# Refining a minibinder against a rotifer FLYWCH-type protein

The target is a FLYWCH-type domain-containing protein from *Rotaria magnacalcarata*.

Target sequence: MSISPDSTFDANENLSSIKSNKGQPLLVMNEQLYKCNKKTARKKYWICIVSGCSMVVHIDENDVYLYRGKWDHHHESNADVIQTTHLRQQMKERVLNELTPIGIIYEEEMAKAPLSTASVALFPTNQEIHQTFVKARRKILPILP

Starting binder sequence: MTLREHFEALARYAEHIAAFIKLRAYARDRGDRRLARRYRDKVIHTLRLSASTQRKIFELLSQ

Predicted structure:
């Protein structure tokens, strides 16, 4: 069954957003990643992150899906990158909003996430990501006497 | 996390460990020492996650 404009069911796409490792917003739709290319008063133009791909998603100023462009992706999905980026964001959000030790956050979120082997191969270990989270926490926490 | 969720994580960890052991062997056969070391580190790290999860299961079962 097609989810294109000819579909008989509501093509309310599975939209979500995550943040890149640098904190830039990325749109997730149907296992693909998009970056904001252009923003007007009424809508945002999200283009596929893959070089040479012409797929565009149109989102209004309230982050509500409007429609997609006519072109389709002609490359593999970004499923593993989406999984790992989303997991990193979930960990970071807890690091910034809780006092829970970073190692415990890592273990809990890793245990909850149903990552593929390819995604786990890409994802940093607790040791590799620890200082990134320590630095992030320092930026928002007051220095105690 | 529920007891069921901890057992589900153990199953995933076992699957990942098995895959990383095979990938390490493959990297060693190709002479890629850096990649082989990376997969060895992934095996060790995932074993530690598995051990931590097993301890949590034991604690829950001991209540």

However believable, all structures and binding effects here are computed, not measured.

## The surface around target Tyr106 and Pro114

The first design carries p.His45Gln in the binder's second helix, where histidine rests against target Tyr106 and Thr125 and hydrogen-bonds to the Asn126 backbone. Predicted affinity rises sharply, and this design becomes the incumbent, the best so far and the base for further mutations. Glutamine keeps the same contacts, so they do not explain the gain. A flexible, neutral amide may meet the backbone more comfortably than a rigid ring.

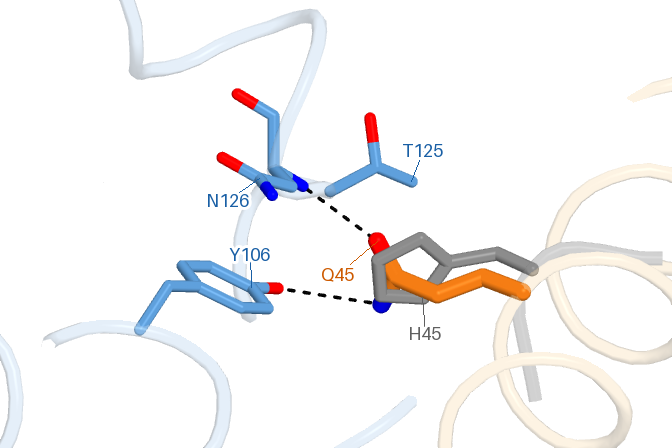
Binder p.His45Gln beside target Tyr106, Thr125 and Asn126, with the old side chain gray, the new one orange and target residues blue. The close-ups each come from a single predicted structure, whose polar contacts are dashed; the discussion ignores those that don't recur across predictions.

Next come p.Arg12Leu, p.Leu23Phe, p.Tyr39Ile and p.Gln45Asp together. Binder Arg12 bonds to the backbone of target Ala111 and Ala113 and lies against Pro114. Binder Leu23 has no lasting contact, Tyr39 grazes target Ala121, and Gln45 sits as just described. The design comes out far behind in the prediction. Leu12 keeps only the Pro114 contact, Phe23 brushes target Thr117, Ile39 makes no stable contact, and Asp45 adds a hydrogen bond to Tyr106. Losing arginine's backbone bonds may contribute, as may the new charge at position 45.

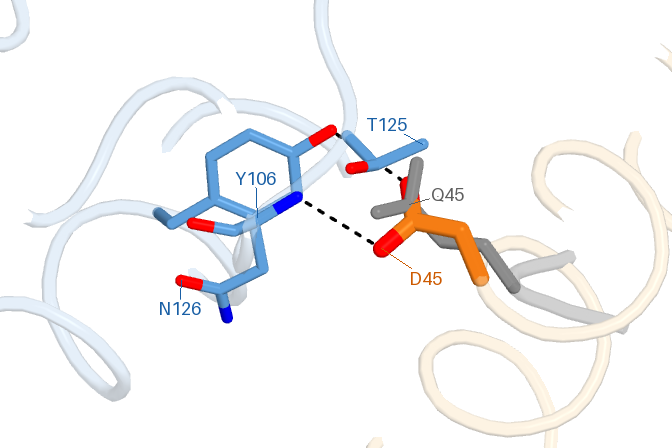
Binder p.Gln45Asp with target Tyr106, Thr125 and Asn126.

On its own, p.Arg12Ala shortens the arginine that reaches target Ala111, Ala113 and Pro114. This is expected to reduce affinity. Alanine holds no contact with the target, and binder Gln45 also slips off target Tyr106. Arginine's length and hydrogen-bond donors probably suit the exposed backbone carbonyls where the target's helix gives way to a loop.

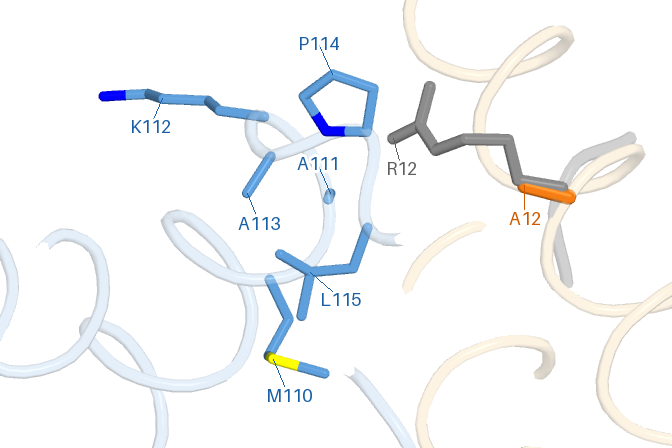
Binder p.Arg12Ala beside the target stretch from Met110 to Leu115.

## The target's short helix, from Thr117 to Leu122

Another design combines p.Phe20Leu, p.Arg38Tyr, p.Tyr39Gly and p.Leu49Lys. Binder Phe20 covers target Thr117, Val120 and Ala121, while binder Leu49 lies on target Glu107 and Met110. Binder Arg38 forms a salt bridge with target Glu128 and bonds to the backbone of Ala121, which binder Tyr39 grazes. Predicted affinity falls steeply. No reliable bound arrangement emerges, so new contacts cannot be read. Reduced nonpolar packing, a lost salt bridge and a helix-loosening glycine are all possible causes.

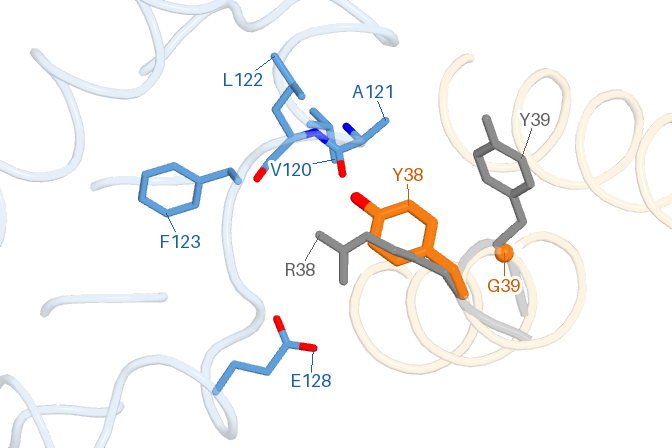
Binder p.Arg38Tyr and p.Tyr39Gly, laid onto the incumbent's pose near target Ala121 and Glu128.

The mutation p.Leu23Arg replaces a first-helix leucine that has no persistent partner on the target. Predicted affinity is essentially unchanged, and the incumbent stays. Arg23 skims target Thr117 and Ala121, and binder His16 gains a hydrogen bond to Thr117. Such contacts at the rim may be worth little because water competes for them.

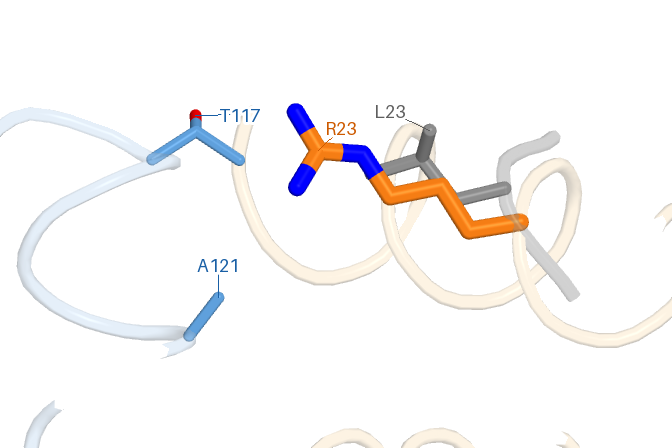
Binder p.Leu23Arg with target Thr117 and Ala121.

One turn away, p.Ala19Thr enlarges an alanine that only just reaches target Thr117. The design comes out behind in the prediction. Threonine now sits against Thr117, but binder Gln45 loses its packing with target Tyr106. The branched side chain may nudge the binder out of position, and it also favors a helix less than alanine does.

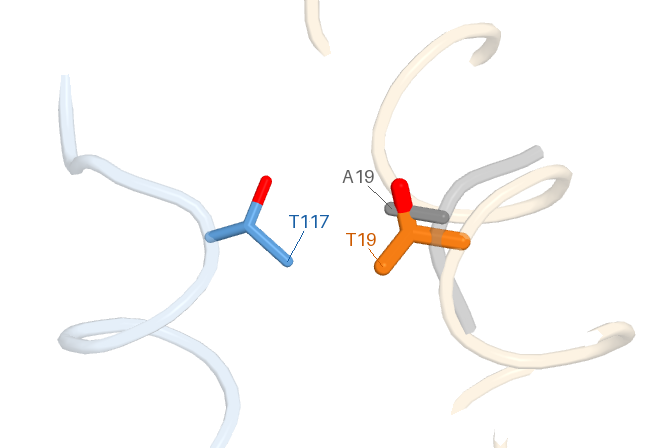
Binder p.Ala19Thr next to target Thr117.

## The target backbone at Ala111, Leu115 and Asn126

The following design pairs p.His16Tyr with p.Arg48His. Binder His16 bonds to the backbone of target Leu115 and leans on Thr117 and Val120, whereas binder Arg48 has no regular contact. Predicted affinity rises, and both mutations pass into the new incumbent. Tyr16 keeps histidine's partners, and His48 remains unengaged. The larger ring plausibly fills the site better while still offering a hydrogen bond, although neither mutation is tested alone.

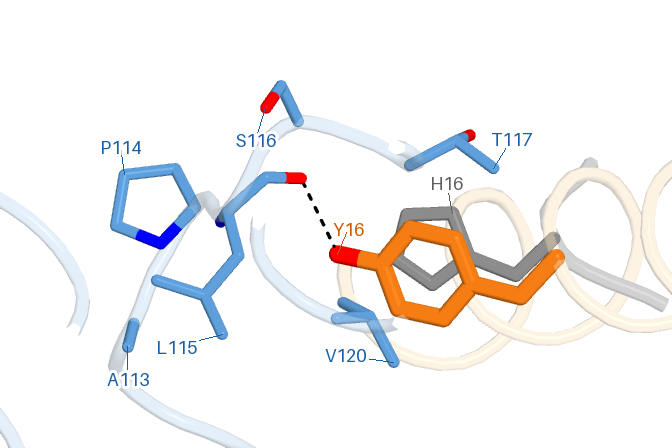
Binder p.His16Tyr with target Leu115, Thr117 and Val120.

Now p.Arg12Val, p.Tyr13Gln, p.Tyr16Thr and p.Gln45Asn arrive together. Each old residue hydrogen-bonds to the target backbone: binder Arg12 and Tyr13 at Ala111, Tyr16 at Leu115, and Gln45 at Asn126. The set is expected to reduce affinity greatly, and the binder can no longer be placed with confidence. Shortening so many side chains may leave the backbone out of reach, but no single mutation can be blamed.

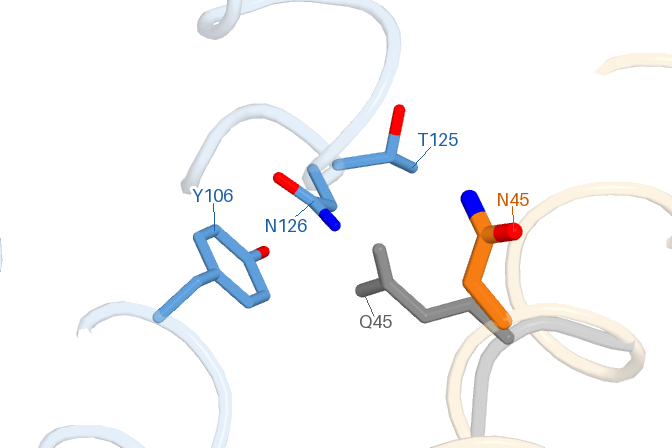
Binder p.Gln45Asn, superimposed on the incumbent's pose by target Tyr106, Thr125 and Asn126.

With p.Tyr13Phe, the binder gives up the hydroxyl of a tyrosine that bonds to the backbone of target Ala111. The design comes out level in the prediction and is not kept. Phe13 rests on Ala111 instead. Elsewhere, binder Lys56 gains a salt bridge to target Glu108, and binder Gln45 loses a hydrogen bond to target Tyr106. The hydroxyl appears dispensable when the ring remains.

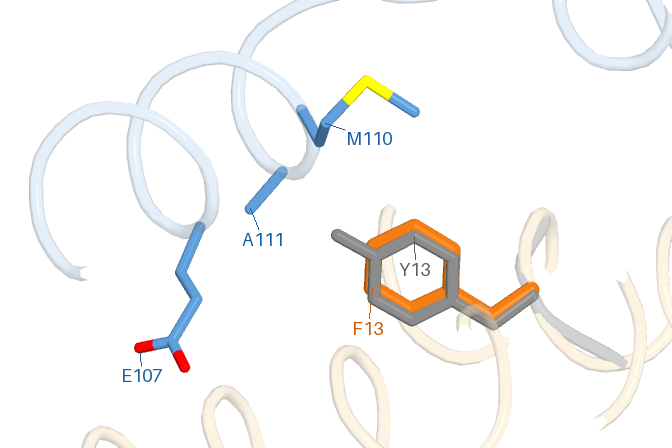
Binder p.Tyr13Phe with target Glu107, Met110 and Ala111.

The mutations p.Tyr16Asn and p.His48Arg replace the ring that meets target Leu115, Thr117 and Val120 and restore arginine at a position without contacts. Predicted affinity falls a long way. Asn16 hydrogen-bonds to Thr117 but loses the Leu115 bond and the packing, while Arg48 still has no partner. Position 16 is the likelier cause, since a small amide cannot cover the surface that a ring does.

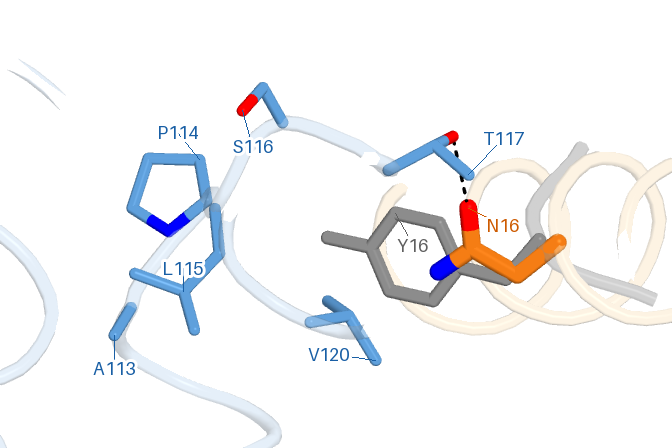
Binder p.Tyr16Asn with target Leu115, Thr117 and Val120.

The next design joins p.Phe20Leu, p.Lys42Arg, p.Gln45Arg and p.Leu49Asn. Binder Lys42 bonds to the backbone of target Val120 and Phe123. Binder Phe20, Gln45 and Leu49 occupy the target patches around Ala121, Tyr106 and Met110, respectively. This combination comes out well behind in the prediction, with no dependable model of the complex. Bulky arginines may not fit the backbone sites, and asparagine is probably a poor substitute for leucine against methionine.

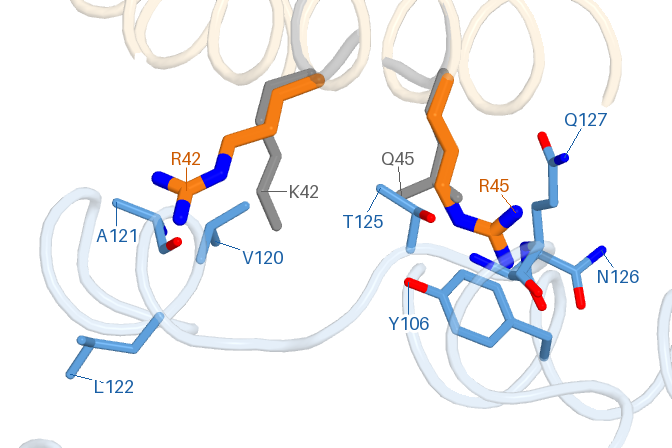
Binder p.Lys42Arg and p.Gln45Arg, laid onto the incumbent's pose near target Tyr106, Val120 and Asn126.

Then p.Tyr13Phe and p.Gln45Asn return alongside p.Thr46Asn and p.Leu47Glu. Binder Tyr13 bonds to target Ala111, and binder Gln45 engages target Tyr106, Thr125 and Asn126. Neither Thr46 nor Leu47 holds a contact. The design is expected to enhance affinity and becomes the incumbent with all four mutations.

Phe13 lies on Ala111, Asn45 keeps the hydrogen bonds to Tyr106 and Asn126, Asn46 brushes target Val120, and Glu47 stays free. Binder Lys42 gains a bond to the target's Ala121 backbone and binder Ser52 settles against target Glu107, although binder Asp41 approaches the like charge of target Glu128. The second helix may be seated better, but the credit belongs to the group.

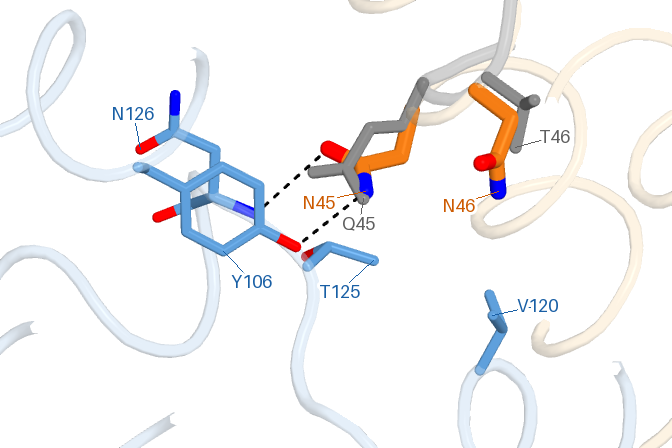
Binder p.Gln45Asn and p.Thr46Asn with target Tyr106, Val120, Thr125 and Asn126.

The pair p.Tyr16Arg and p.Asn45Asp puts charges in place of the ring on target Leu115, Thr117 and Val120 and the amide by Tyr106, Thr125 and Asn126. Predicted affinity falls. Arg16 retains the Leu115 bond but packs only against Val120, Asp45 keeps its hydrogen bonds, and binder Lys42 loses its bond to target Ala121. Thinner packing or the cost of stripping water from charged groups could be responsible.

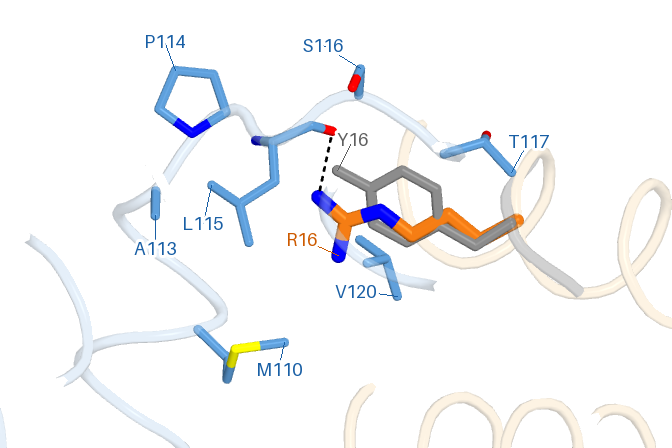
Binder p.Tyr16Arg with target Leu115, Thr117 and Val120.

## The target helix from Tyr106 to Lys112

In the design with p.Ala9Ile and p.Lys56Pro, the old alanine sits against target Ala111 and the old lysine has no stable contact. The pair is expected to reduce affinity substantially, and the binder's placement becomes uncertain. Isoleucine may crowd a close approach between helices, while proline may distort the binder's second helix.

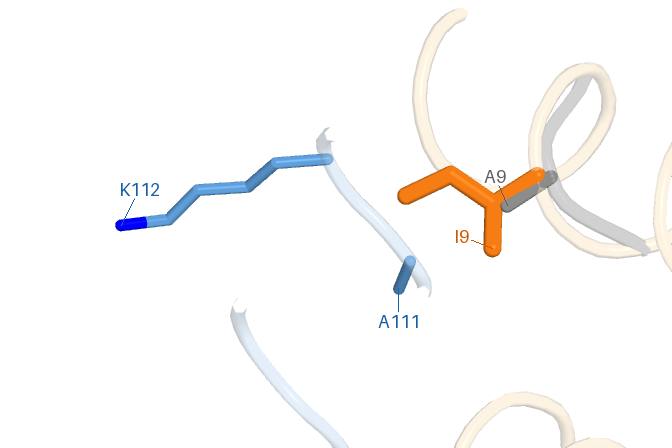
Binder p.Ala9Ile, superimposed on the incumbent's pose beside target Ala111 and Lys112.

The single mutation p.Ala9Lys changes that same alanine facing target Ala111. Predicted affinity falls sharply. Lys9 still touches Ala111 and adds bonds to the backbone of target Met110 and Ala113. However, binder Arg12 loses its hold on Ala111 and Pro114, and binder Phe13 leaves Ala111. The long side chain seems to displace its neighbors, so new hydrogen bonds need weighing against what they disturb.

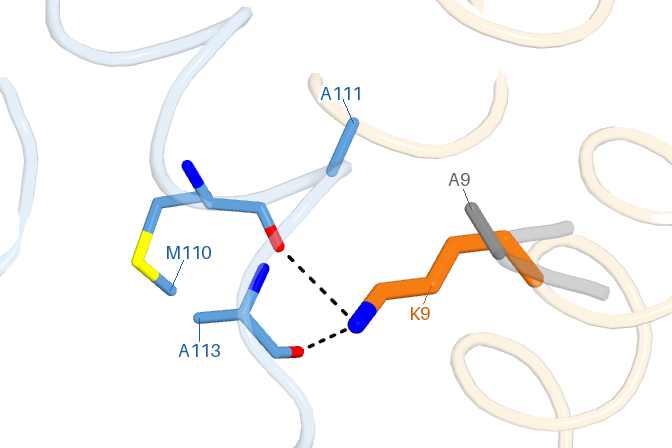
Binder p.Ala9Lys with target Met110, Ala111 and Ala113.

Another combination comprises p.Met1Leu, p.Ala9Lys, p.Tyr16Arg and p.Asn45Val. Binder Met1 lies on target Ala111 and Lys112, and binder Ala9 on Ala111. Binder Tyr16 and Asn45 bond to the target backbone at Leu115 and Asn126. In the prediction it comes out far behind, without a trustworthy bound structure. Lys9, already costly alone, is a likely contributor, and valine's side chain cannot replace asparagine's hydrogen bonds.

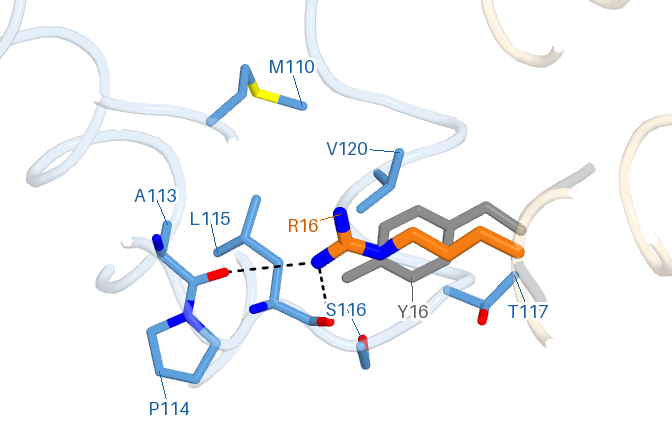
Binder p.Tyr16Arg near target Met110, Leu115, Thr117 and Val120.

The mutations p.Met1Trp, p.Arg38Tyr, p.Asn45Ser and p.Leu49Ile are made together. Binder Met1 and Asn45 start with the contacts just described, Arg38 bonds to the backbone of target Ala121, and Leu49 spans target Tyr106, Glu107 and Met110. A large fall in predicted affinity follows. Trp1 and Tyr38 preserve their predecessors' contacts, but Ser45 keeps only target Thr125, and Ile49 shifts to Met110 and Ala111. Binder Ala9 and Ser52 also lose packing. Serine's short reach and isoleucine's different branching are the likeliest explanations.

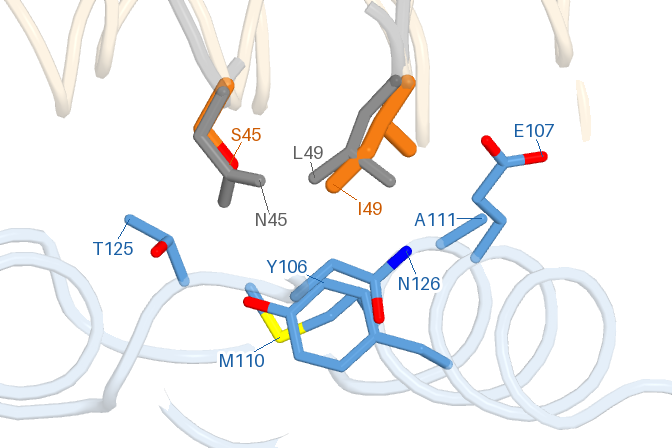
Binder p.Leu49Ile and p.Asn45Ser with target Tyr106, Glu107, Met110, Ala111, Thr125 and Asn126.

The mutation p.His48Leu swaps a second-helix histidine that has no sustained contact with the target. Predicted affinity holds about steady, so the incumbent remains. Leu48 likewise finds no partner, though binder Phe13 picks up packing against target Met110. Position 48 appears to matter little to the interface.

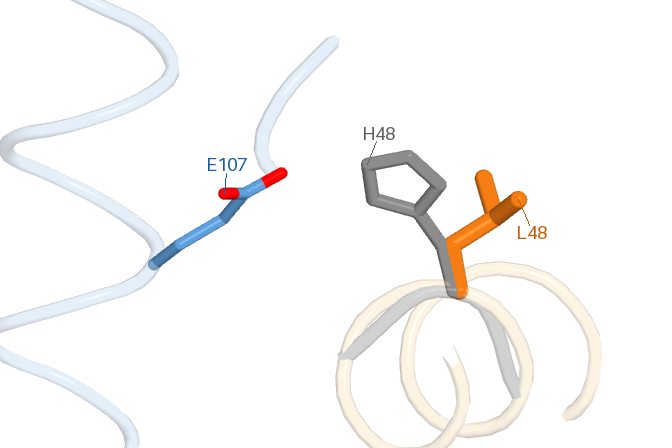
Binder p.His48Leu near target Glu107.

## The whole interface

The best design overall carries p.Tyr13Phe, p.His16Tyr, p.His45Asn, p.Thr46Asn, p.Leu47Glu and p.Arg48His. It comes out far ahead of the starting binder in the prediction, with a confidently modelled interface.

Final binder sequence: MTLREHFEALARFAEYIAAFIKLRAYARDRGDRRLARRYRDKVINNEHLSASTQRKIFELLSQ

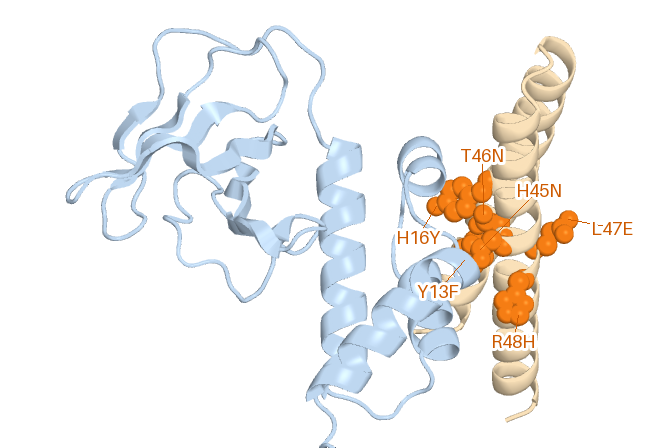
The final complex, with the target pale blue, the binder pale orange and side chains that differ from the start as orange spheres.

The predictions favor a binder that hydrogen-bonds to the target's exposed backbone and packs closely around those bonds. On the binder's first helix, that means a small alanine at position 9, arginine at 12, and aromatic rings at 13 and 16. Tyrosine and phenylalanine serve about equally at 13, while the best design has tyrosine at 16, reaching target Leu115.

On the second helix, they favor a neutral amide at 45, facing target Tyr106 and Asn126: glutamine, or asparagine with its accompanying mutations. The binder's Lys42 supplies further backbone bonds, and its Phe20 and Leu49 provide nonpolar packing. These three look worth keeping, though they are only ever mutated in combinations. Positions 23 and 48 appear more tolerant.

The predictions disfavor bulk at binder position 9, threonine at 19, and short side chains at 12 or 16. Combinations that put a charge at 45, or glycine or proline in the second helix, also fare poorly. Against this target, an added contact is not expected to help if it dislodges those already in place.